# Swapping side chains in a minibinder against gamma-glutamylcyclotransferase

The surface this binder covered on gamma-glutamylcyclotransferase from Haliea sp. was a patchwork of loops, short pieces of strand and helical turns, with aromatic and aliphatic side chains among polar and charged ones. The 94-residue minibinder lay against it mainly through its second helix.

Target sequence: MLQLFVYGSLKRGFHNHANYVPSPARIEDARVWGRLYGLKYGFPALEIAPQQVLLNGSGNPESDLQQQRAASPLEFARPEGDWDLVHGELVTLVNPRRDLPAVDRLEAFRPGRRSLYQRSLVPVQTDRGVVAGWVYWMHRVGSGQRLRSGRWE

Starting binder: MQAKIDGLLKRMLALNKKMQAVRKKTKGYPKYQKEINSLATKNLMLRKDLHMLEQSDLSPEDAEKVHAGLTKENDALKKEFNAFEARAKKALGF

Backbone model:
Amino acid sequence: MLQLFVYGSLKRGFHNHANYVPSPARIEDARVWGRLYGLKYGFPALEIAPQQVLLNGSGNPESDLQQQRAASPLEFARPEGDWDLVHGELVTLVNPRRDLPAVDRLEAFRPGRRSLYQRSLVPVQTDRGVVAGWVYWMHRVGSGQRLRSGRWE
Amino acid sequence: MQAKIDGLLKRMLALNKKMQAVRKKTKGYPKYQKEINSLATKNLMLRKDLHMLEQSDLSPEDAEKVHAGLTKENDALKKEFNAFEARAKKALGF
């Protein structure tokens, strides 16, 4: 089953959780290394150190699931530089063929084209241990308030 | 533009709060929740489009064209929300 780290409107709550994460197999508190920003537009943006990227997302949810299953993150090491512990939720999708393309559209990830928003596989810390999880992020957020706490809302 | 998009979200959040208060007492409630969630999704997409516009290297002329398009989309979303809000208030009794 496909594992997606969420830190904004896809978290449990009003906005997009129920429509885009209908009947997840599991939702658990989770963490990634990154830089979280609050934007004036009312949603968060995330930067990830490129050396943490295990694999970039594709337009094929089943291929992405197989790549996640093949990935074996050995450690949850803080990358070199100025990074924070970003808090969110790890959502396990039962049917990624059905659900992942809609989430990609919501998050403005456009596989096979130039895209400002990326979806990549990274190490994710959970209370169960370190797992590989998909996360939406930007190479450069530009402006916004850095949230040193690593928590949105 | 930002202010209009924000104003619509505030209305959606307020309506959602009222809907939550009657959720357990309402037959067929999941349909209404799905509809308001879909509207909130469209609002978020406009916010992401505005972010991308403001990060773009477009000429002022091209940026104005995109901005006008987003304004038109938000106006359409507002009409859709107003229609939903009226149906929800009548059906849910508030």
């Amino acid at each position: 089953m496909l594992q997606l780290f969420v830190y904004g409107s896809l978290k449990r709550g009003f906005h997009n959780h129920a429509n885009y994460v209908p009947s997840p197999a599991r939702i658990e508190d989770a963490r990634v290394w990154g830089r979280l920003y609050g934007l004036k537009y009312g949603f968060p943006a995330l930067e990830i150190a490129p050396q943490q990227v295990l694999l970039n997302g594709s337009g094929n949810p089943e291929s992405d699931l197989q790549q996640q299953r093949a990935a074996s993150p050995l450690e949850f090491a803080r990358p070199e530089g100025d990074w924070d512990l970003v808090h969110g939720e790890l959502v396990t999708l039962v049917n990624p063929r059905r659900d992942l393309p809609a989430v990609d559209r919501l998050e403005a990830f456009r596989p096979g084209r130039r895209s400002l928003y990326q979806r990549s596989l990274v190490p994710v810390q959970t209370d169960r241990g370190v797992v590989a999880g998909w996360v939406y992020w930007m190479h450069r957020v530009g402006s916004g308030q850095r949230l040193r706490s690593g928590r949105w809302e | 533009m930002q202010a209009k998009i924000d104003g619509l979200l505030k209305r959606m959040l307020a309506l959602n709060k009222k809907m939550q208060a009657v959720r357990k007492k309402t037959k067929g409630y999941p349909k209404y929740q799905k509809e308001i969630n879909s509207l909130a999704t469209k609002n978020l997409m406009l916010r992401k489009d505005l972010h991308m516009l403001e990060q773009s290297d477009l000429s002022p002329e091209d940026a104005e064209k995109v901005h006008a398009g987003l304004t038109k989309e938000n106006d359409a979303l507002k009409k859709e929300f107003n229609a939903f809000e009226a149906r929800a208030k009548k059906a849910l009794g508030f």

All structures here were predicted, and every change in binding was a model's judgment of them, not a measurement. Each round began from the best design so far, and all swaps were in the binder.

## Round 1: R47->F

R47, in the second helix, lay against target Y41 and F43 and hydrogen-bonded to the backbone of Y41. Phenylalanine was predicted to leave binding about the same, and was not kept.

The ring touched both aromatics without the hydrogen bond, and the binder's first helix picked up contacts. Either that bond mattered little or the new packing offset its loss.

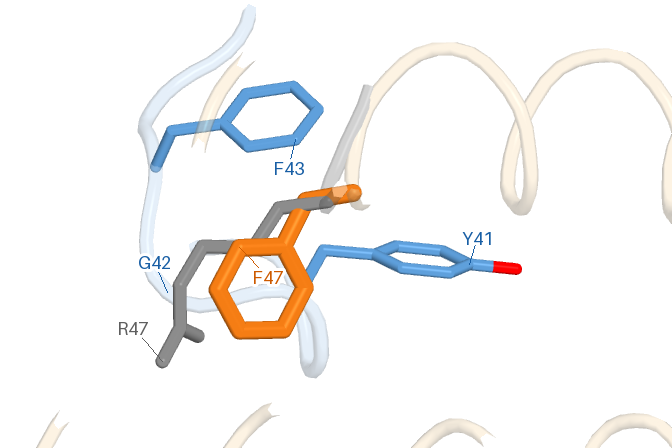
R47->F beside target Y41, G42 and F43, with the old side chain gray, the new one orange and target residues blue. These views use one predicted model apiece and draw its polar contacts as dashes; the text follows the consensus of the predictions, so the two can differ.

## Round 2: R47->F and Q55->Y

The same swap beside target Y41 and F43 came with a tyrosine at Q55, a second-helix residue that only grazed target V141. This pair was predicted to bind worse and was dropped.

The model could not place the variant reliably. Since R47->F alone was neutral, suspicion fell on the bulky tyrosine, at least in this combination.

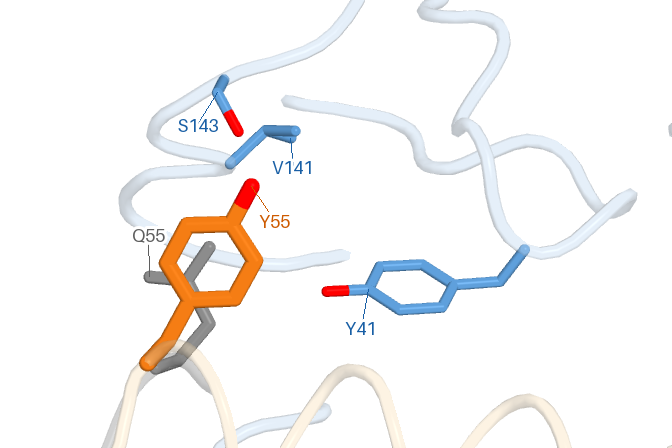
Q55->Y, with the variant laid onto the earlier design's pose, near target Y41, V141 and S143.

## Round 3: L44->I and E54->R

On the second helix, L44 rested against target F43 and L106, while E54 formed a salt bridge with target K40 and a hydrogen bond with Y41. By the model, the double swap was less likely to bind, so the starting design stayed.

No trustworthy pose emerged. Putting a positive charge beside the target's lysine was a plausible cause, but neither swap was tested alone.

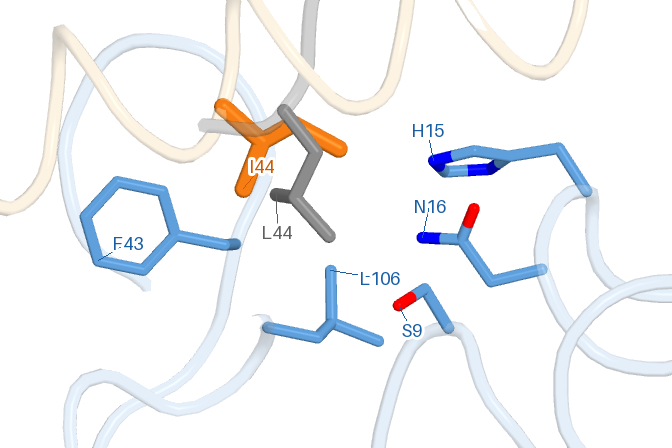
L44->I with target S9, H15, N16, F43 and L106.

## Round 4: L44->E

Here L44 alone changed, from a hydrophobic neighbor of target F43 and L106 to an acid. The swap was predicted to boost binding greatly, and this became the best design so far.

E44 hydrogen-bonded to target S9, H15 and N16, and binder K48 gained a hydrogen bond to the backbone of target L106. The carboxylate probably satisfied a cluster of polar loop groups that leucine could not bond with. A residue with hydrophobic contacts can still have better, polar partners within reach.

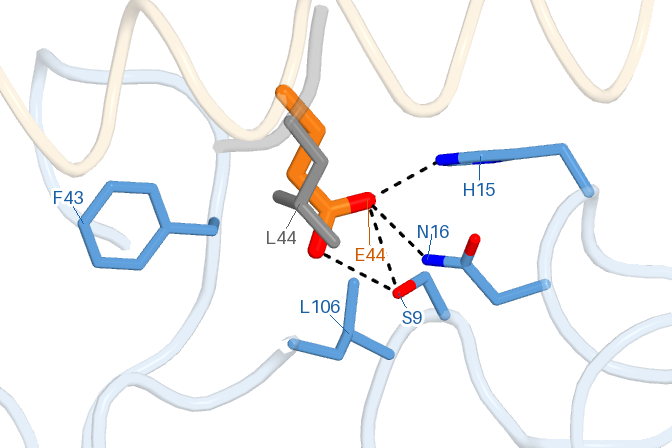
L44->E among target S9, H15, N16, F43 and L106.

## Round 5: E54->T

Threonine replaced the glutamate that paired with target K40 and both bonded to and leaned on Y41. The variant was predicted to bind far worse, and E54 stayed.

T54 kept the hydrogen bond to Y41 but lost the salt bridge and the packing. This suggested that glutamate's charge and reach mattered beyond its ability to hydrogen-bond.

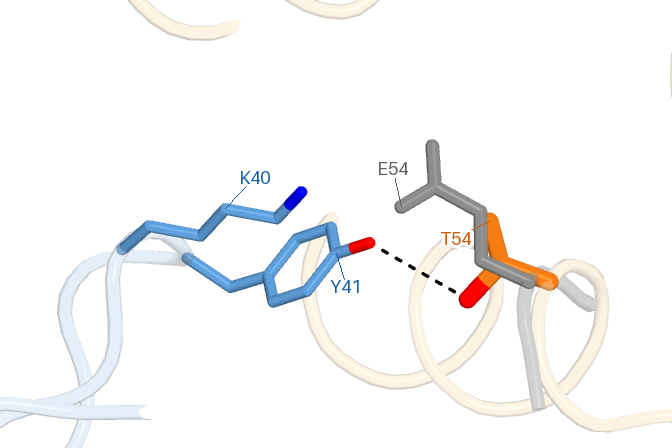
E54->T next to target K40 and Y41.

## Round 6: S56->K

S56 sat in the loop after the second helix, just brushing target R114. Lysine there was predicted to diminish binding sharply and was discarded.

K56 found no lasting partner, and binder M52 lost its packing and backbone hydrogen bond with R114. Repulsion between the new lysine and that arginine may have disturbed this edge of the interface.

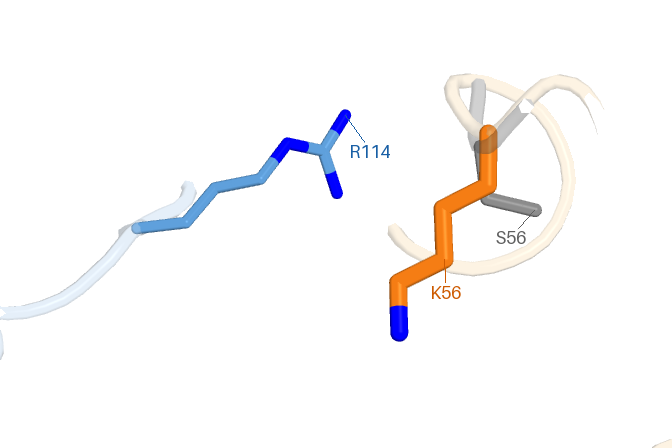
S56->K near target R114.

## Round 7: A40->M and R47->L

A40, on the second helix, touched target H15, while R47 still met Y41 and F43 and bonded to the Y41 backbone. Together the swaps were predicted to bind better, and both were carried forward with E44.

M40 stayed against H15, and L47 touched Y41 without the hydrogen bond. Elsewhere, binder D49 gained a salt bridge with target R110, and binder H51 a hydrogen bond to target Y117. Improved nonpolar packing was a reasonable explanation, though this round could not divide the credit.

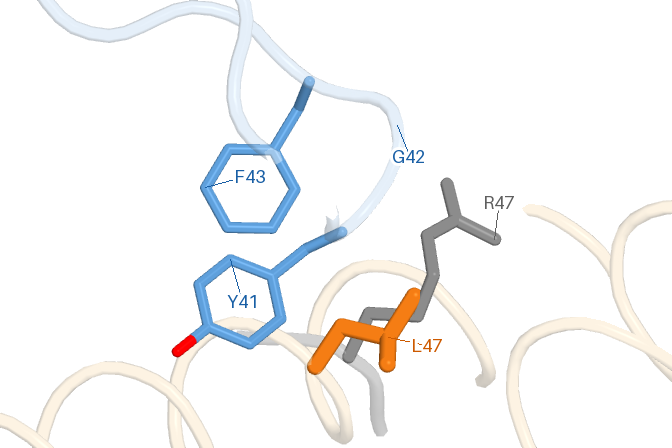
R47->L beside target Y41, G42 and F43.

## Round 8: L47->Y

The new leucine, in contact with target Y41, was exchanged for tyrosine. The model judged this less likely to bind, and leucine remained.

Y47 reached both Y41 and F43, but binder E54 lost its salt bridge to target K40. Fitting the larger ring may have cost a more useful interaction nearby.

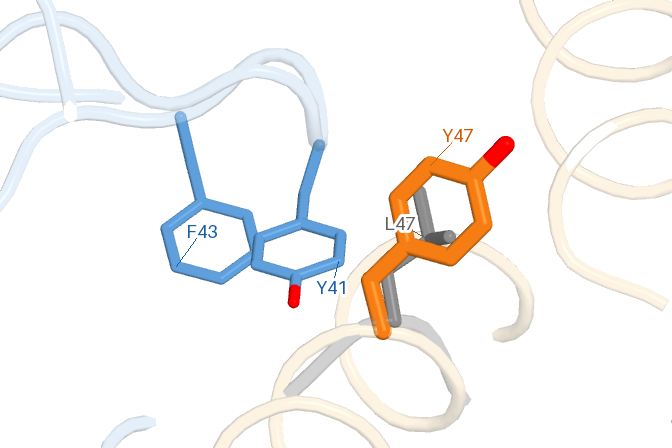
L47->Y with target Y41 and F43.

## Round 9: K48->R and H51->R

K48 formed a salt bridge with target E107, bonded to the L106 backbone and touched F43 and Y117. One helical turn along, H51 lay against target Y41 and M138 and bonded to Y117. With arginine at both, the design was predicted to bind much worse, and neither swap was kept.

R48 preserved lysine's polar interactions. R51 lost the Y117 bond but reached target L39 and the backbone of V141. A charge in those largely hydrophobic surroundings may have been costly, although the two effects were not separated.

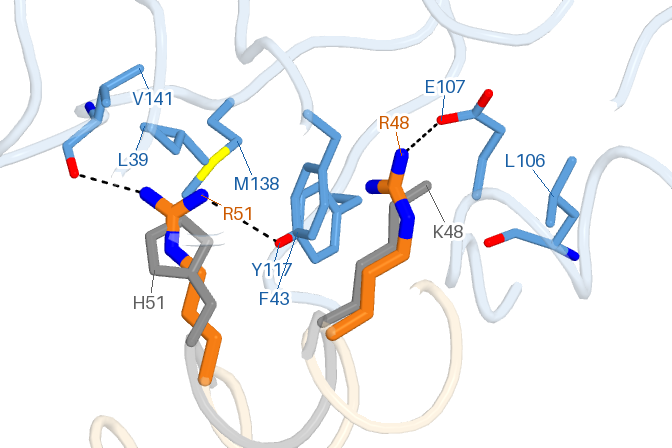
H51->R and K48->R amid target L39, F43, L106, E107, Y117, M138 and V141.

## Round 10: L47->R and M52->E

L47 touched target Y41, and M52, late in the second helix, lay against target R110 and L116. The pair of swaps was predicted to diminish binding and was set aside.

R47 recovered its backbone bond to Y41, and E52 formed a salt bridge with R110 while still touching L116. These contacts looked favorable and did not explain the result.

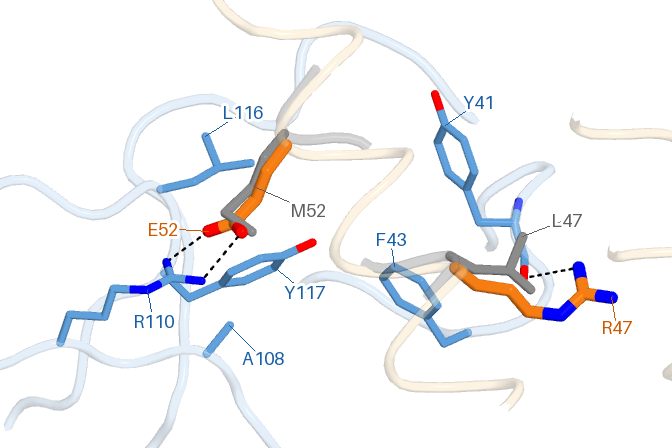
M52->E and L47->R with target Y41, F43, A108, R110, L116 and Y117.

## Round 11: L47->R

This time the leucine beside target Y41 reverted to arginine alone, with M40 still present. The reversion was predicted to bind worse, so L47 stayed.

R47 again bonded to the Y41 backbone and touched F43, but binder D49 and H51 lost their polar links to target R110 and Y117. This isolated a benefit of leucine over arginine, perhaps because a long, charged side chain is costly to bury. It left the contribution of M40 unsettled.

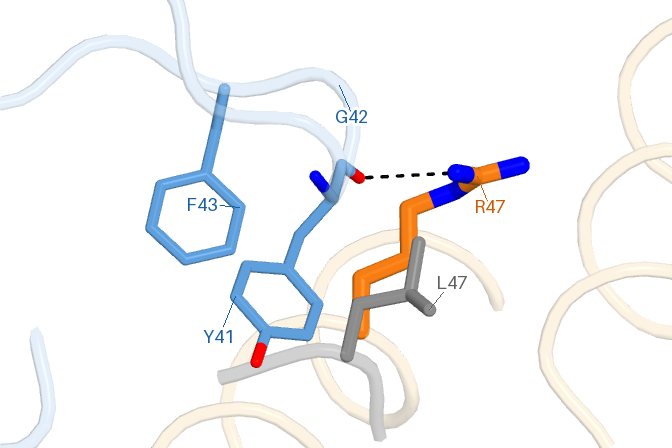
L47->R beside target Y41, G42 and F43.

## Round 12: L47->D

Aspartate took the place of the same leucine against target Y41. By the model it was less likely to bind, and it was not adopted.

D47 touched F43 instead, while binder K48 lost its contact with F43 and its bond to the target L106 backbone. With both charges faring worse than leucine, the position seemed to prefer a nonpolar side chain.

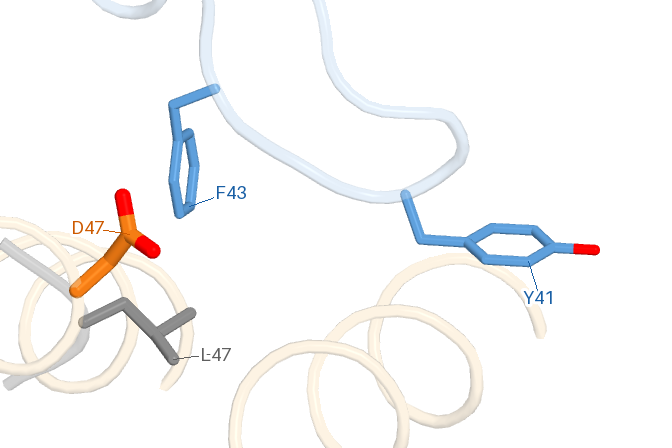
L47->D near target Y41 and F43.

## Round 13: E44->R and E54->Q

E44 bonded to target S9, H15 and N16, and E54 engaged target K40 and Y41. Replacing both acids was predicted to diminish binding severely, and the glutamates were retained.

The model found no dependable arrangement for the complex. Arginine cannot accept hydrogen bonds as a carboxylate does, and glutamine cannot form a salt bridge, so either or both could have been responsible.

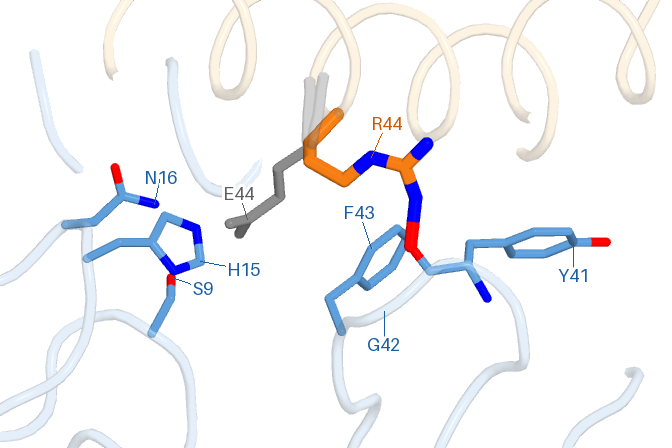
E44->R with target S9, H15, N16, Y41, G42 and F43.

## Round 14: K34->H

K34, early in the second helix, had no consistent partner on the target. Histidine left predicted binding essentially unchanged, and the best design so far stood.

H34 only skimmed target N19, so the position was probably too peripheral to matter much. A new salt bridge between binder D57 and target R114 brought no evident gain.

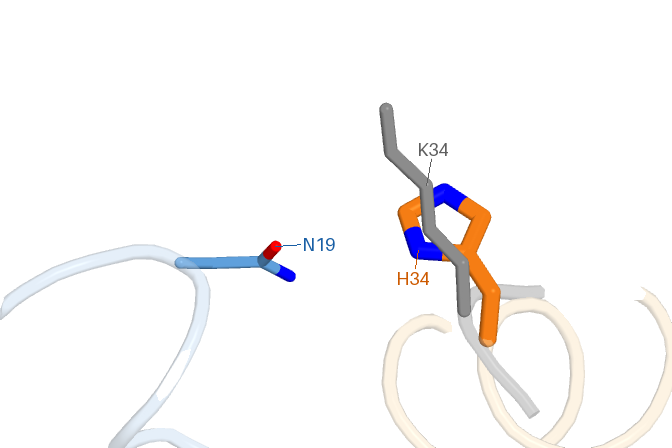
K34->H near target N19.

## Round 15: H51->M

H51 was still against target Y41 and M138 and hydrogen-bonded to Y117. With methionine, the design was predicted to bind far better and became the best design so far.

M51 nestled among target L39, Y41, F43, L116 and M138, and L9 and L13 of the binder's first helix came against Y41. A flexible, nonpolar chain apparently filled this hydrophobic pocket well enough to outweigh the lost hydrogen bond, a reading consistent with round 9.

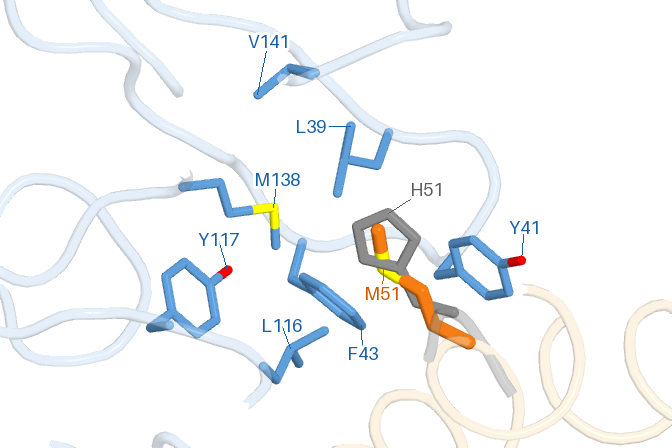
H51->M among target L39, Y41, F43, L116, Y117, M138 and V141.

## Round 16: L47->H

With M51 in place, L47 rested on target F43. Swapping it for histidine made the design much less likely to bind, by the model, and leucine was kept.

H47 touched both Y41 and F43, but the first helix's contacts shifted: binder L13 lost target Y41, and binder R23 lost its bond to the target G13 backbone. As with tyrosine, a polar ring may have fitted less well than leucine despite reaching both aromatics.

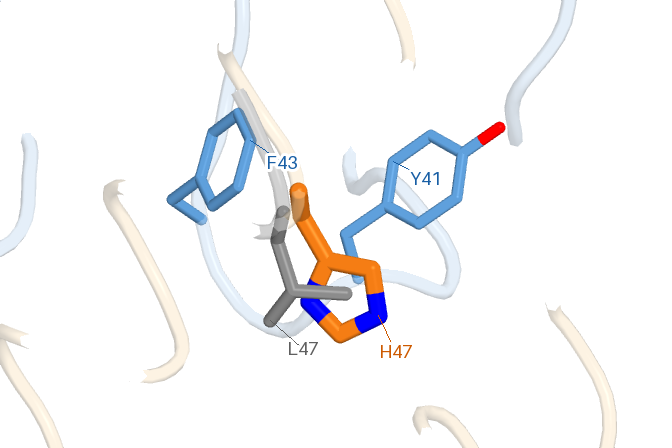
L47->H beside target Y41 and F43.

## The design with A40->M, L44->E, R47->L and H51->M

The best design overall came from round 15. It had a confidently modelled interface and was predicted to bind far better than the start.

Final binder: MQAKIDGLLKRMLALNKKMQAVRKKTKGYPKYQKEINSLMTKNEMLLKDLMMLEQSDLSPEDAEKVHAGLTKENDALKKEFNAFEARAKKALGF

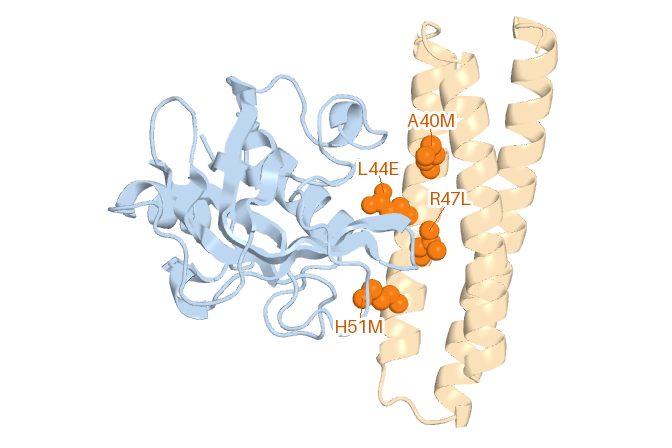
The whole final complex, with the target pale blue, the binder pale orange and side chains that differ from the start as orange spheres.

## What this target wants from a binder

The predictions favored a helix with a nonpolar center and an acid on either side. Binder E44 bonded to the target's S9, H15 and N16, while binder E54 engaged the target's K40 and Y41. Between them, position 51 did best with a flexible hydrophobe in the pocket by target L39, F43 and M138, and position 47 with a compact aliphatic side chain. Binder K48 added a salt bridge to target E107, and binder M40 and M52 added packing, though their individual worth was never isolated.

The predictions argued against trading E54 for a short neutral residue, putting a charge or a polar ring at 47, and placing lysine at 56 near target R114. Arginine at 44, 51 or 54 also looked unfavorable, but only in paired swaps. Extra contacts alone were a poor guide, and the largest predicted gains came where a side chain's chemistry matched the patch it faced.